A methionine on a strand of the target lies at the centre of this site, ringed by binder side chains. The target is a glyoxalase/fosfomycin resistance/dioxygenase domain-containing protein from Cyanophyceae, and the binder is a 92-residue minibinder. All structures and binding outcomes here are predicted by computer, not measured in experiments.

Target sequence: MSQSIFPNLVTSDIESTISWYQQNFDAKPKMSVPSKTNPNKACFATISVAGNDIMLQTVENIEDKYPSLKGKISIGHSVALNLQVIDAQAVYENLTDTSEIVAEPMDTFYQMREFTIKDPNGYILTVASPLNG

Starting binder: GLIVLTEDNVDDLVREHVRDAVDDPRKVPLHRPLFDALKDRGEDDPKYRRVVNTFFRRFADRAEREIRRRRFSDEDRAALEGFVETVRGKID

Predicted complex (target, then binder):
């Protein structure tokens, strides 16, 4: 059996997170589960970003599933994800908000164009594409 | 945008999620937390439980047909069949 790992990111606001990934990465929502405490909001969701699936859940959801984590969830800043895309420069040029850019586009010695940005939760994304496609 | 499971989109969502699982059985671990969340939410709302049960039943039925029609390694077939059994166990 092949081994795998998939991100399951905790957020305080699934809807705004999905919107940000849709606007900046053309992310595709796949399915969401309504919150039992507020039916207009989600407690869990899956989205596709550059052909890769990412899970999102609320603090309430993960604390309910794992009571030993109650009060211990810290969102953001400790996770960095590398996202290889077709054209990192095009993604950079279409960003809706440049205030969260951590590093401007740079061409690396291993022939990639890369930039780094924080998502609305503080999760770090390095977005990369080959220089000679 | 949120894509919430409803009576109107159940077949589309079944088709999409079955395809994901059979095209790449490594995605089975991704489906488990989603289906657990659906089950949990259905337990709090009897109307929603009916939609969730329909989704699980149709997912399991369609996945079984696809598993019979396609070729898999022994490991991948076992993972998919085990997941289908898990999904059937979620149906009230």
């Amino acid at each position: 059996m092949s081994q795998s790992i998939f991100p399951n990111l905790v957020t305080s606001d699934i809807e705004s997170t999905i919107s940000w990934y849709q606007q900046n990465f053309d992310a595709k929502p796949k399915m969401s589960v309504p919150s039992k405490t507020n039916p207009n909001k989600a407690c869990f969701a899956t989205i596709s970003v550059a052909g890769n699936d990412i899970m999102l859940q609320t603090v309430e959801n993960i604390e309910d599933k794992y009571p030993s984590l109650k009060g211990k969830i810290s969102i953001g800043h400790s996770v960095a994800l590398n996202l290889q895309v077709i054209d990192a420069q095009a993604v950079y040029e279409n960003l809706t908000d440049t205030s969260e850019i951590v590093a401007e586009p740079m061409d690396t010695f291993y022939q990639m164009r890369e930039f780094t940005i924080k998502d609305p939760n503080g999760y770090i994304l390095t977005v990369a594409s080959p220089l000679n496609g | 945008g949120l894509i919430v499971l409803t009576e109107d989109n159940v077949d589309d969502l079944v088709r999409e999620h079955v395809r994901d699982a059979v095209d790449d059985p490594r995605k089975v671990p991704l489906h488990r937390p989603l289906f657990d969340a659906l089950k949990d939410r259905g337990e709090d709302d009897p109307k929603y439980r009916r939609v969730v049960n329909t989704f699980f039943r149709r997912f399991a039925d369609r996945a079984e047909r696809e598993i019979r029609r396609r070729r898999f390694s022994d490991e991948d077939r076992a993972a998919l069949e085990g997941f289908v059994e898990t999904v059937r166990g979620k149906i009230d």

## Variant 1

What do L38M in the binder's second helix and E75D in its fourth do?

They give a better predicted binder, which becomes the running best. Met38 keeps leucine's contact with target Met31 but leaves Val33, while the shorter Asp75 still hydrogen-bonds to the backbone of target Met1. Binder Leu2 also gains target Lys41, and binder Arg41 gains target Ser35. Neither substitution can be credited alone.

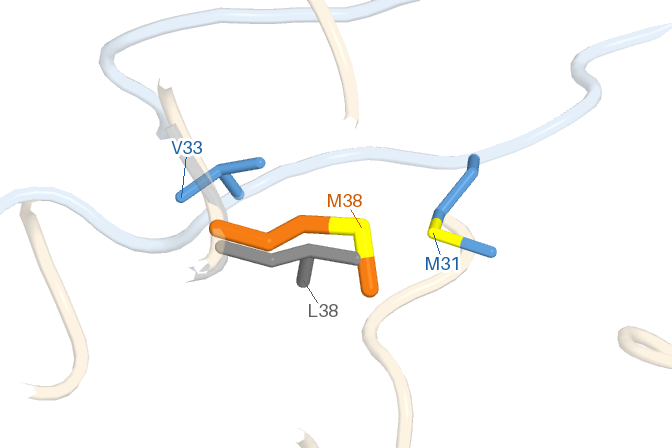
L38M beside target Met31 and Val33, with the old side chain gray, the new one orange and target residues blue. The close-ups each come from a single predicted structure, whose polar contacts are dashed; the discussion ignores those that don't recur across predictions.

## Variant 2

How does F55Y, in the third helix, fare with D75L?

The pair scores below the running best. Tyr55 meets target Met31 as phenylalanine did, but Leu75 loses the hydrogen bond to target Met1 and only grazes it. Either that loss or a polar hydroxyl near methionine could be responsible.

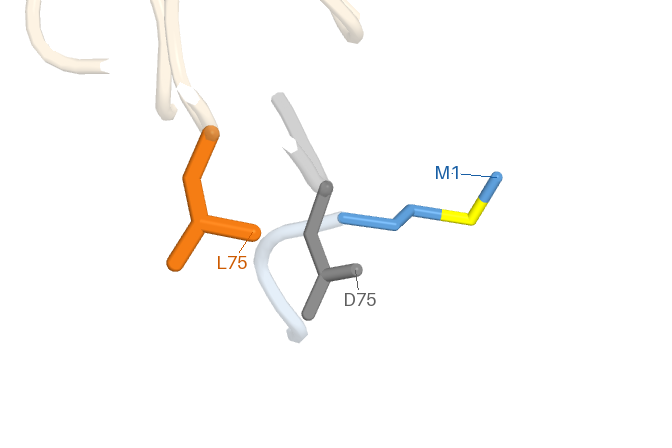
D75L beside target Met1.

## Variant 3

Does E16D, in the first helix, matter?

Predicted binding hardly changes, and Glu16 stays. It only skims target Lys30, so the shorter aspartate, which makes no lasting contact, probably has little to lose.

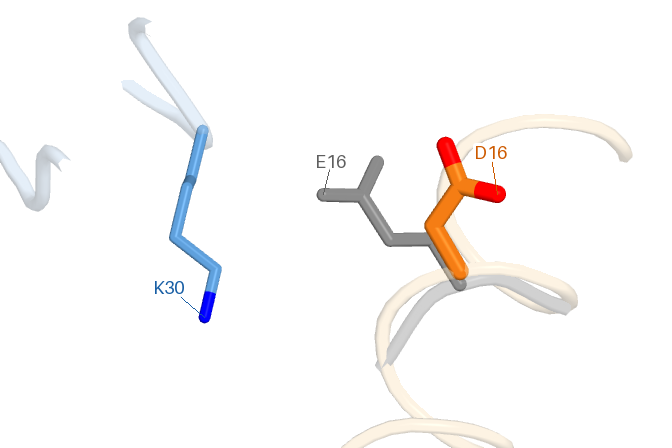
E16D near target Lys30.

## Variant 4

What about L30I in the second helix?

It scores level with the running best and is not kept. Isoleucine, like leucine, rests against target Phe6, Asp53 and Met55, suggesting that this patch accepts either hydrophobic shape.

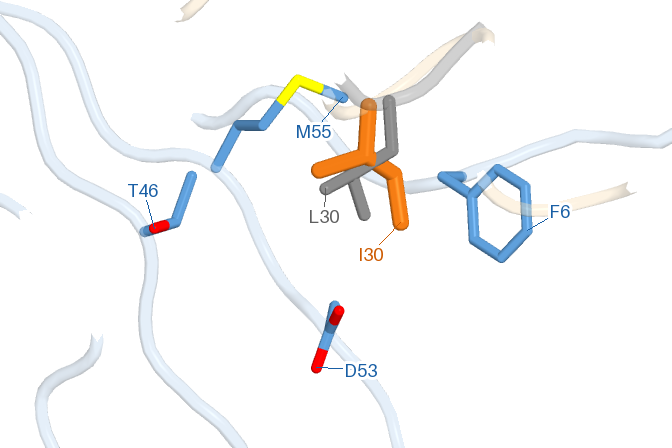
L30I among target Phe6, Thr46, Asp53 and Met55.

## Variant 5

What follows from R26S and M38I, both in the second helix?

This variant is expected to be a much weaker binder. Arg26 lay against target Ser2 and made a backbone hydrogen bond with Ser4, whereas serine only brushes them. Ile38 still reaches target Met31. Binder Asp75 also loses its bond to target Met1, so a looser hold on the target's N-terminus may contribute.

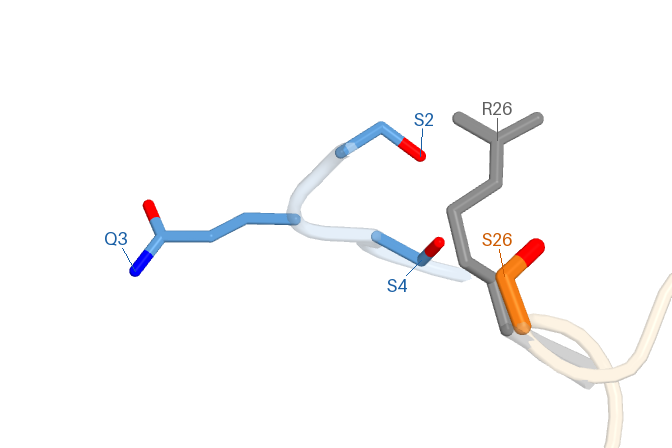
R26S beside target Ser2, Gln3 and Ser4.

## Variant 6

How do H17L in the first helix and P33S in the second compare with the running best?

Together they score about the same, and the pair is set aside. Position 17 largely withdraws from target Met31, and position 33 from target Phe44 and Met55. New contacts, binder Leu5 with target Met31 and binder Leu30 with target Thr46, may compensate.

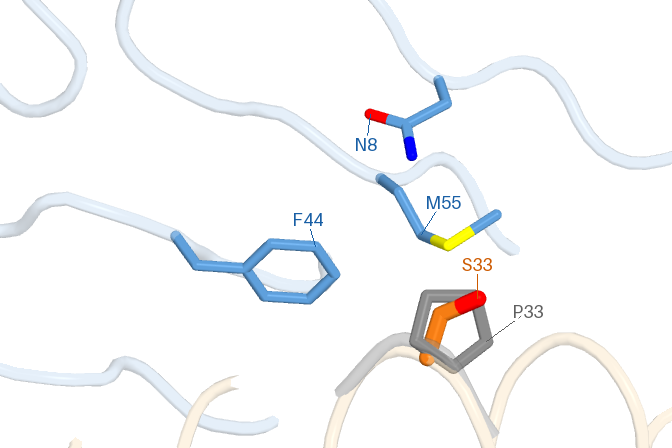
P33S near target Asn8, Phe44 and Met55.

## Variant 7

What does R41V do in the second helix?

It yields a comparable predicted binder, so Arg41 stays. Arginine runs along target Val33, Pro34, Ser35 and Lys36 and hydrogen-bonds to the Pro34 backbone. Valine retains only Val33 and Lys36. The contacts do not explain why this costs so little.

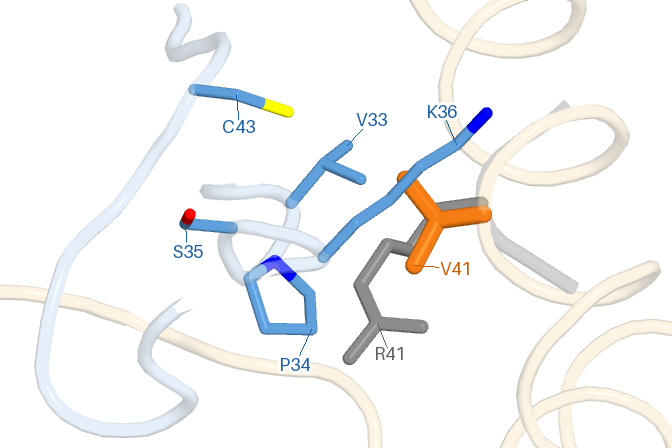
R41V alongside target Val33, Pro34, Ser35 and Lys36.

## Variant 8

What happens with L34M in the second helix and Y48V in the third?

The variant scores far below the running best. Met34 keeps leucine's contacts with target Met31, Phe44 and Thr46 and adds Ala45, but Val48 no longer reaches target Val33 and Pro34. Aromatic rings sit well against proline, so losing tyrosine is a plausible cause, though it is not tested alone.

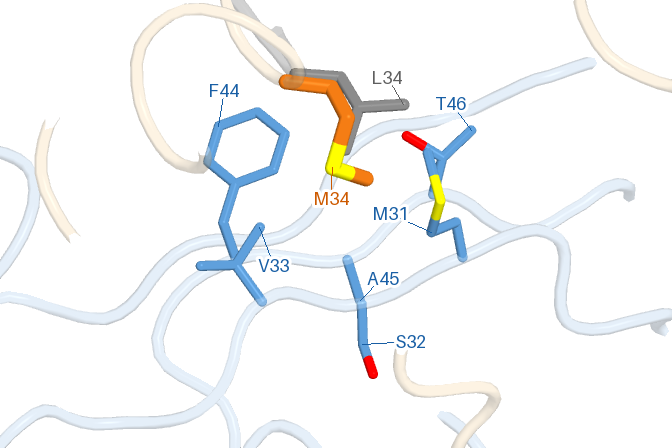
L34M among target Met31, Phe44, Ala45 and Thr46.

## Variant 9

Do D20E in the first helix and L30K shift the prediction?

Expected binding is about equal, and neither is kept. Glu20 preserves the salt bridge to target Lys30. The binder's new lysine gives up target Met55 and pairs with target Asp53, while binder Lys27 loses its own bridge to that aspartate. One charge pair may simply replace another.

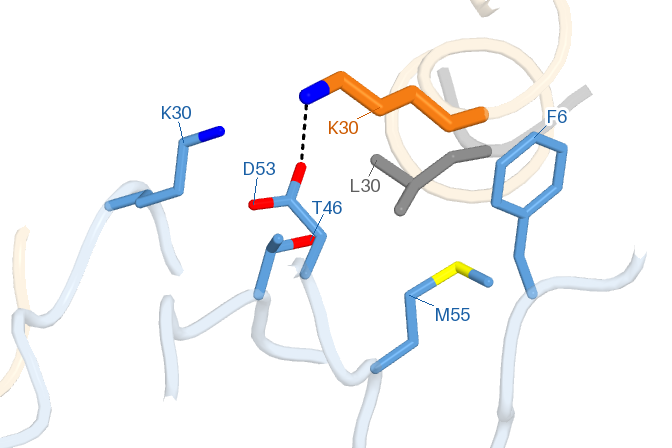
L30K among target Phe6, Lys30, Asp53 and Met55.

## Variant 10

What does P33S do by itself?

It scores above the running best and is carried forward with L38M and E75D. Serine only grazes target Phe44 and Met55, where proline sat closely, and binder Lys27 gains close contact with target Asp53. The contacts hardly explain the gain, but removing proline may let the helix settle. Comparison with variant 6 suggests that H17L cancels the benefit.

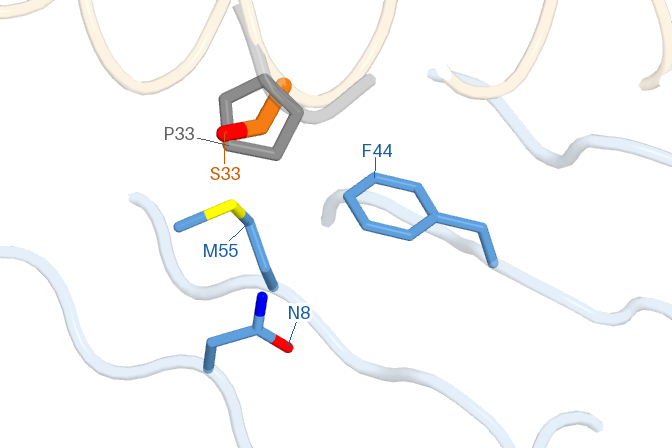
P33S beside target Asn8, Phe44 and Met55.

## Variant 11

What comes of L5D in the binder's opening loop together with D75E?

The result is a far poorer predicted binder. Leu5 lightly touched target Met31 and Ser32, while aspartate makes no lasting contact. Nearby, binder Gly1 and Leu2 let go of target Gln22, Glu15 and Lys41. Glu75 bonds to the backbones of target Met1 and Ser2, so a charge unsettling the loop seems the likelier cause.

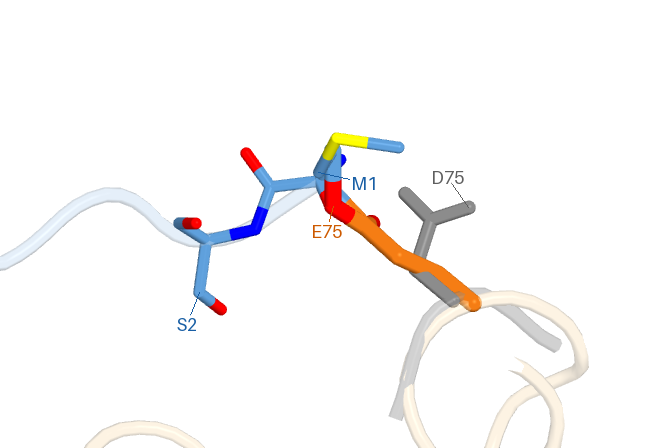
D75E beside target Met1 and Ser2.

## Variant 12

Does D44N, which removes a charge from the second helix, make a difference?

The variant scores on a par with the running best, and Asp44 stays. Both side chains merely skim target Lys36, so the charge appears to contribute little here.

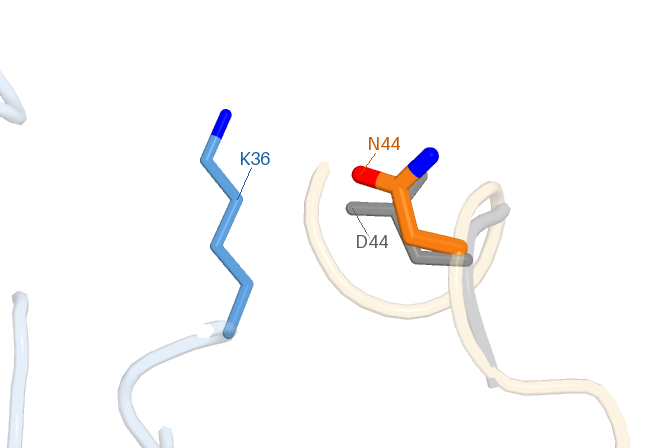
D44N near target Lys36.

## Variant 13

How does I3T in the opening loop combine with Y48R?

A much weaker binder is expected. Thr3 keeps the main-chain hydrogen bond with target Ser32 but loses isoleucine's contact with Pro29. Arg48 reaches target Pro34 but no longer Val33. Both put more polar side chains against nonpolar surface, and either could account for the drop.

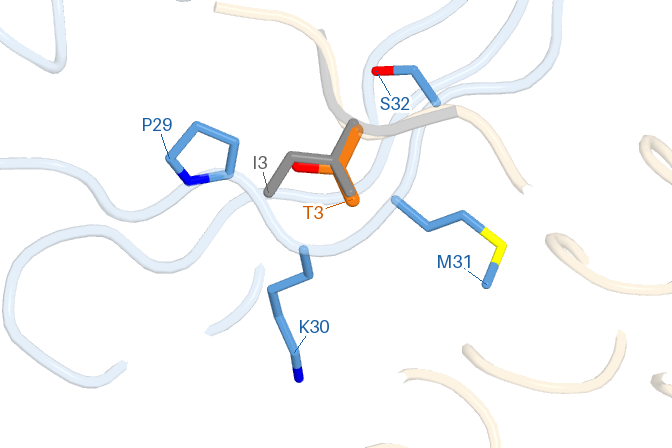
I3T alongside target Pro29, Lys30, Met31 and Ser32.

## Variant 14

What about R41Y with F55M?

They make a poorer predicted binder. Tyr41 covers the same stretch as arginine without the hydrogen bond to target Pro34, and the binder's Met55 still meets target Met31. Binder Leu34 and Tyr48 lose target Thr46 and Val33, respectively, hinting at a looser fit that cannot be assigned to either substitution.

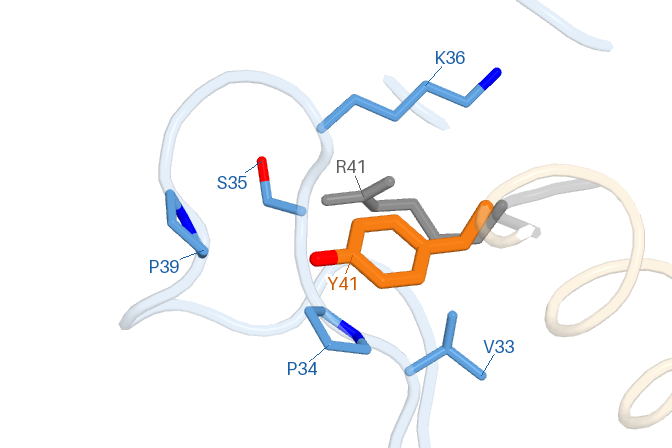
R41Y alongside target Val33, Pro34, Ser35 and Lys36.

## Variant 15

How does L30Q fare?

It scores below the running best. Glutamine keeps target Phe6 and Asp53 but loses Thr46 and Met55. A polar amide probably suits this partly hydrophobic patch less well than leucine or isoleucine. Lysine also left Met55, but may have compensated with its salt bridge.

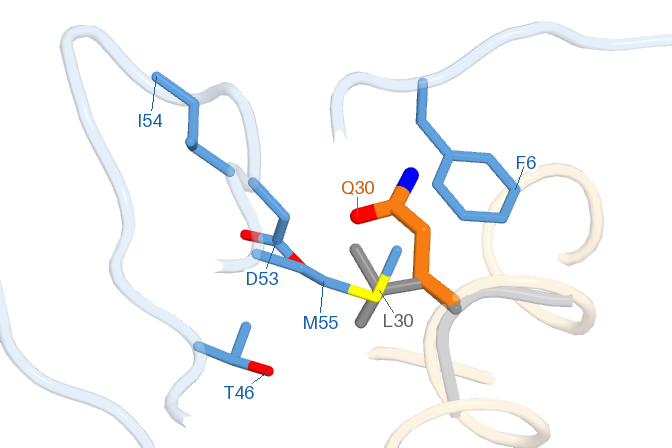
L30Q among target Phe6, Thr46, Asp53 and Met55.

## Variant 16

What is the effect of R41L?

This variant is expected to be a weaker binder. Leucine holds target Val33 and Pro34 but loses Ser35, Lys36 and the backbone hydrogen bond. Valine lacked that bond too, without penalty on an earlier running best, so the bond alone is unlikely to explain the result.

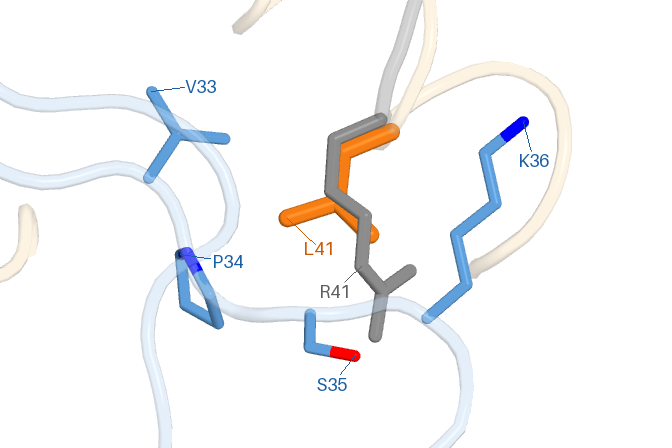
R41L alongside target Val33, Pro34, Ser35 and Lys36.

## The overall best

Variant 10, carrying L38M, E75D and P33S, is the best design. It is a better predicted binder than the start, with a confidently modelled interface.

Final binder: GLIVLTEDNVDDLVREHVRDAVDDPRKVPLHRSLFDAMKDRGEDDPKYRRVVNTFFRRFADRAEREIRRRRFSDDDRAALEGFVETVRGKID

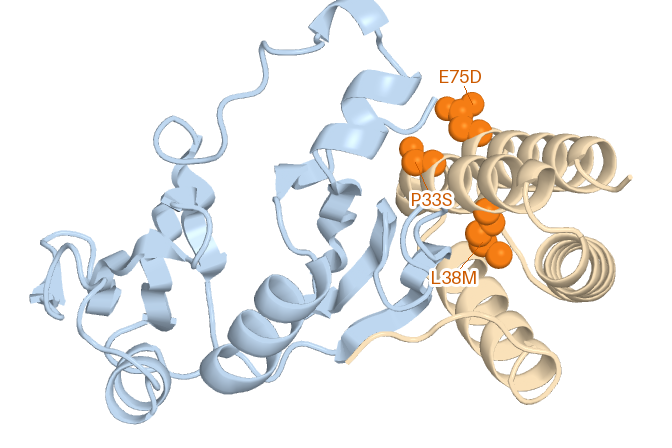
The whole final complex, with the target pale blue, the binder pale orange and side chains that differ from the start as orange spheres.

## What does this target want from a binder?

The predictions favor largely nonpolar cover for target Met31, supplied by binder Leu13, His17, Leu34, Met38 and Phe55. They also favor a hydrophobic opening loop, with binder Ile3 against target Pro29 and bonded through its backbone to Ser32, and leucine or isoleucine at binder position 30. Binder Tyr48 and Arg41 cover target Val33 and Pro34, and serine is preferred to proline at binder position 33.

Among polar contacts, binder Asp20 and Lys27 pair with target Lys30 and Asp53, while binder Arg26 and Asp75 hold the target's N-terminus.

The predictions argue directly against L30Q and R41L. The largest drops come from paired substitutions, so they warn less specifically against adding charge or polarity to the opening loop, replacing Tyr48 or shortening Arg26.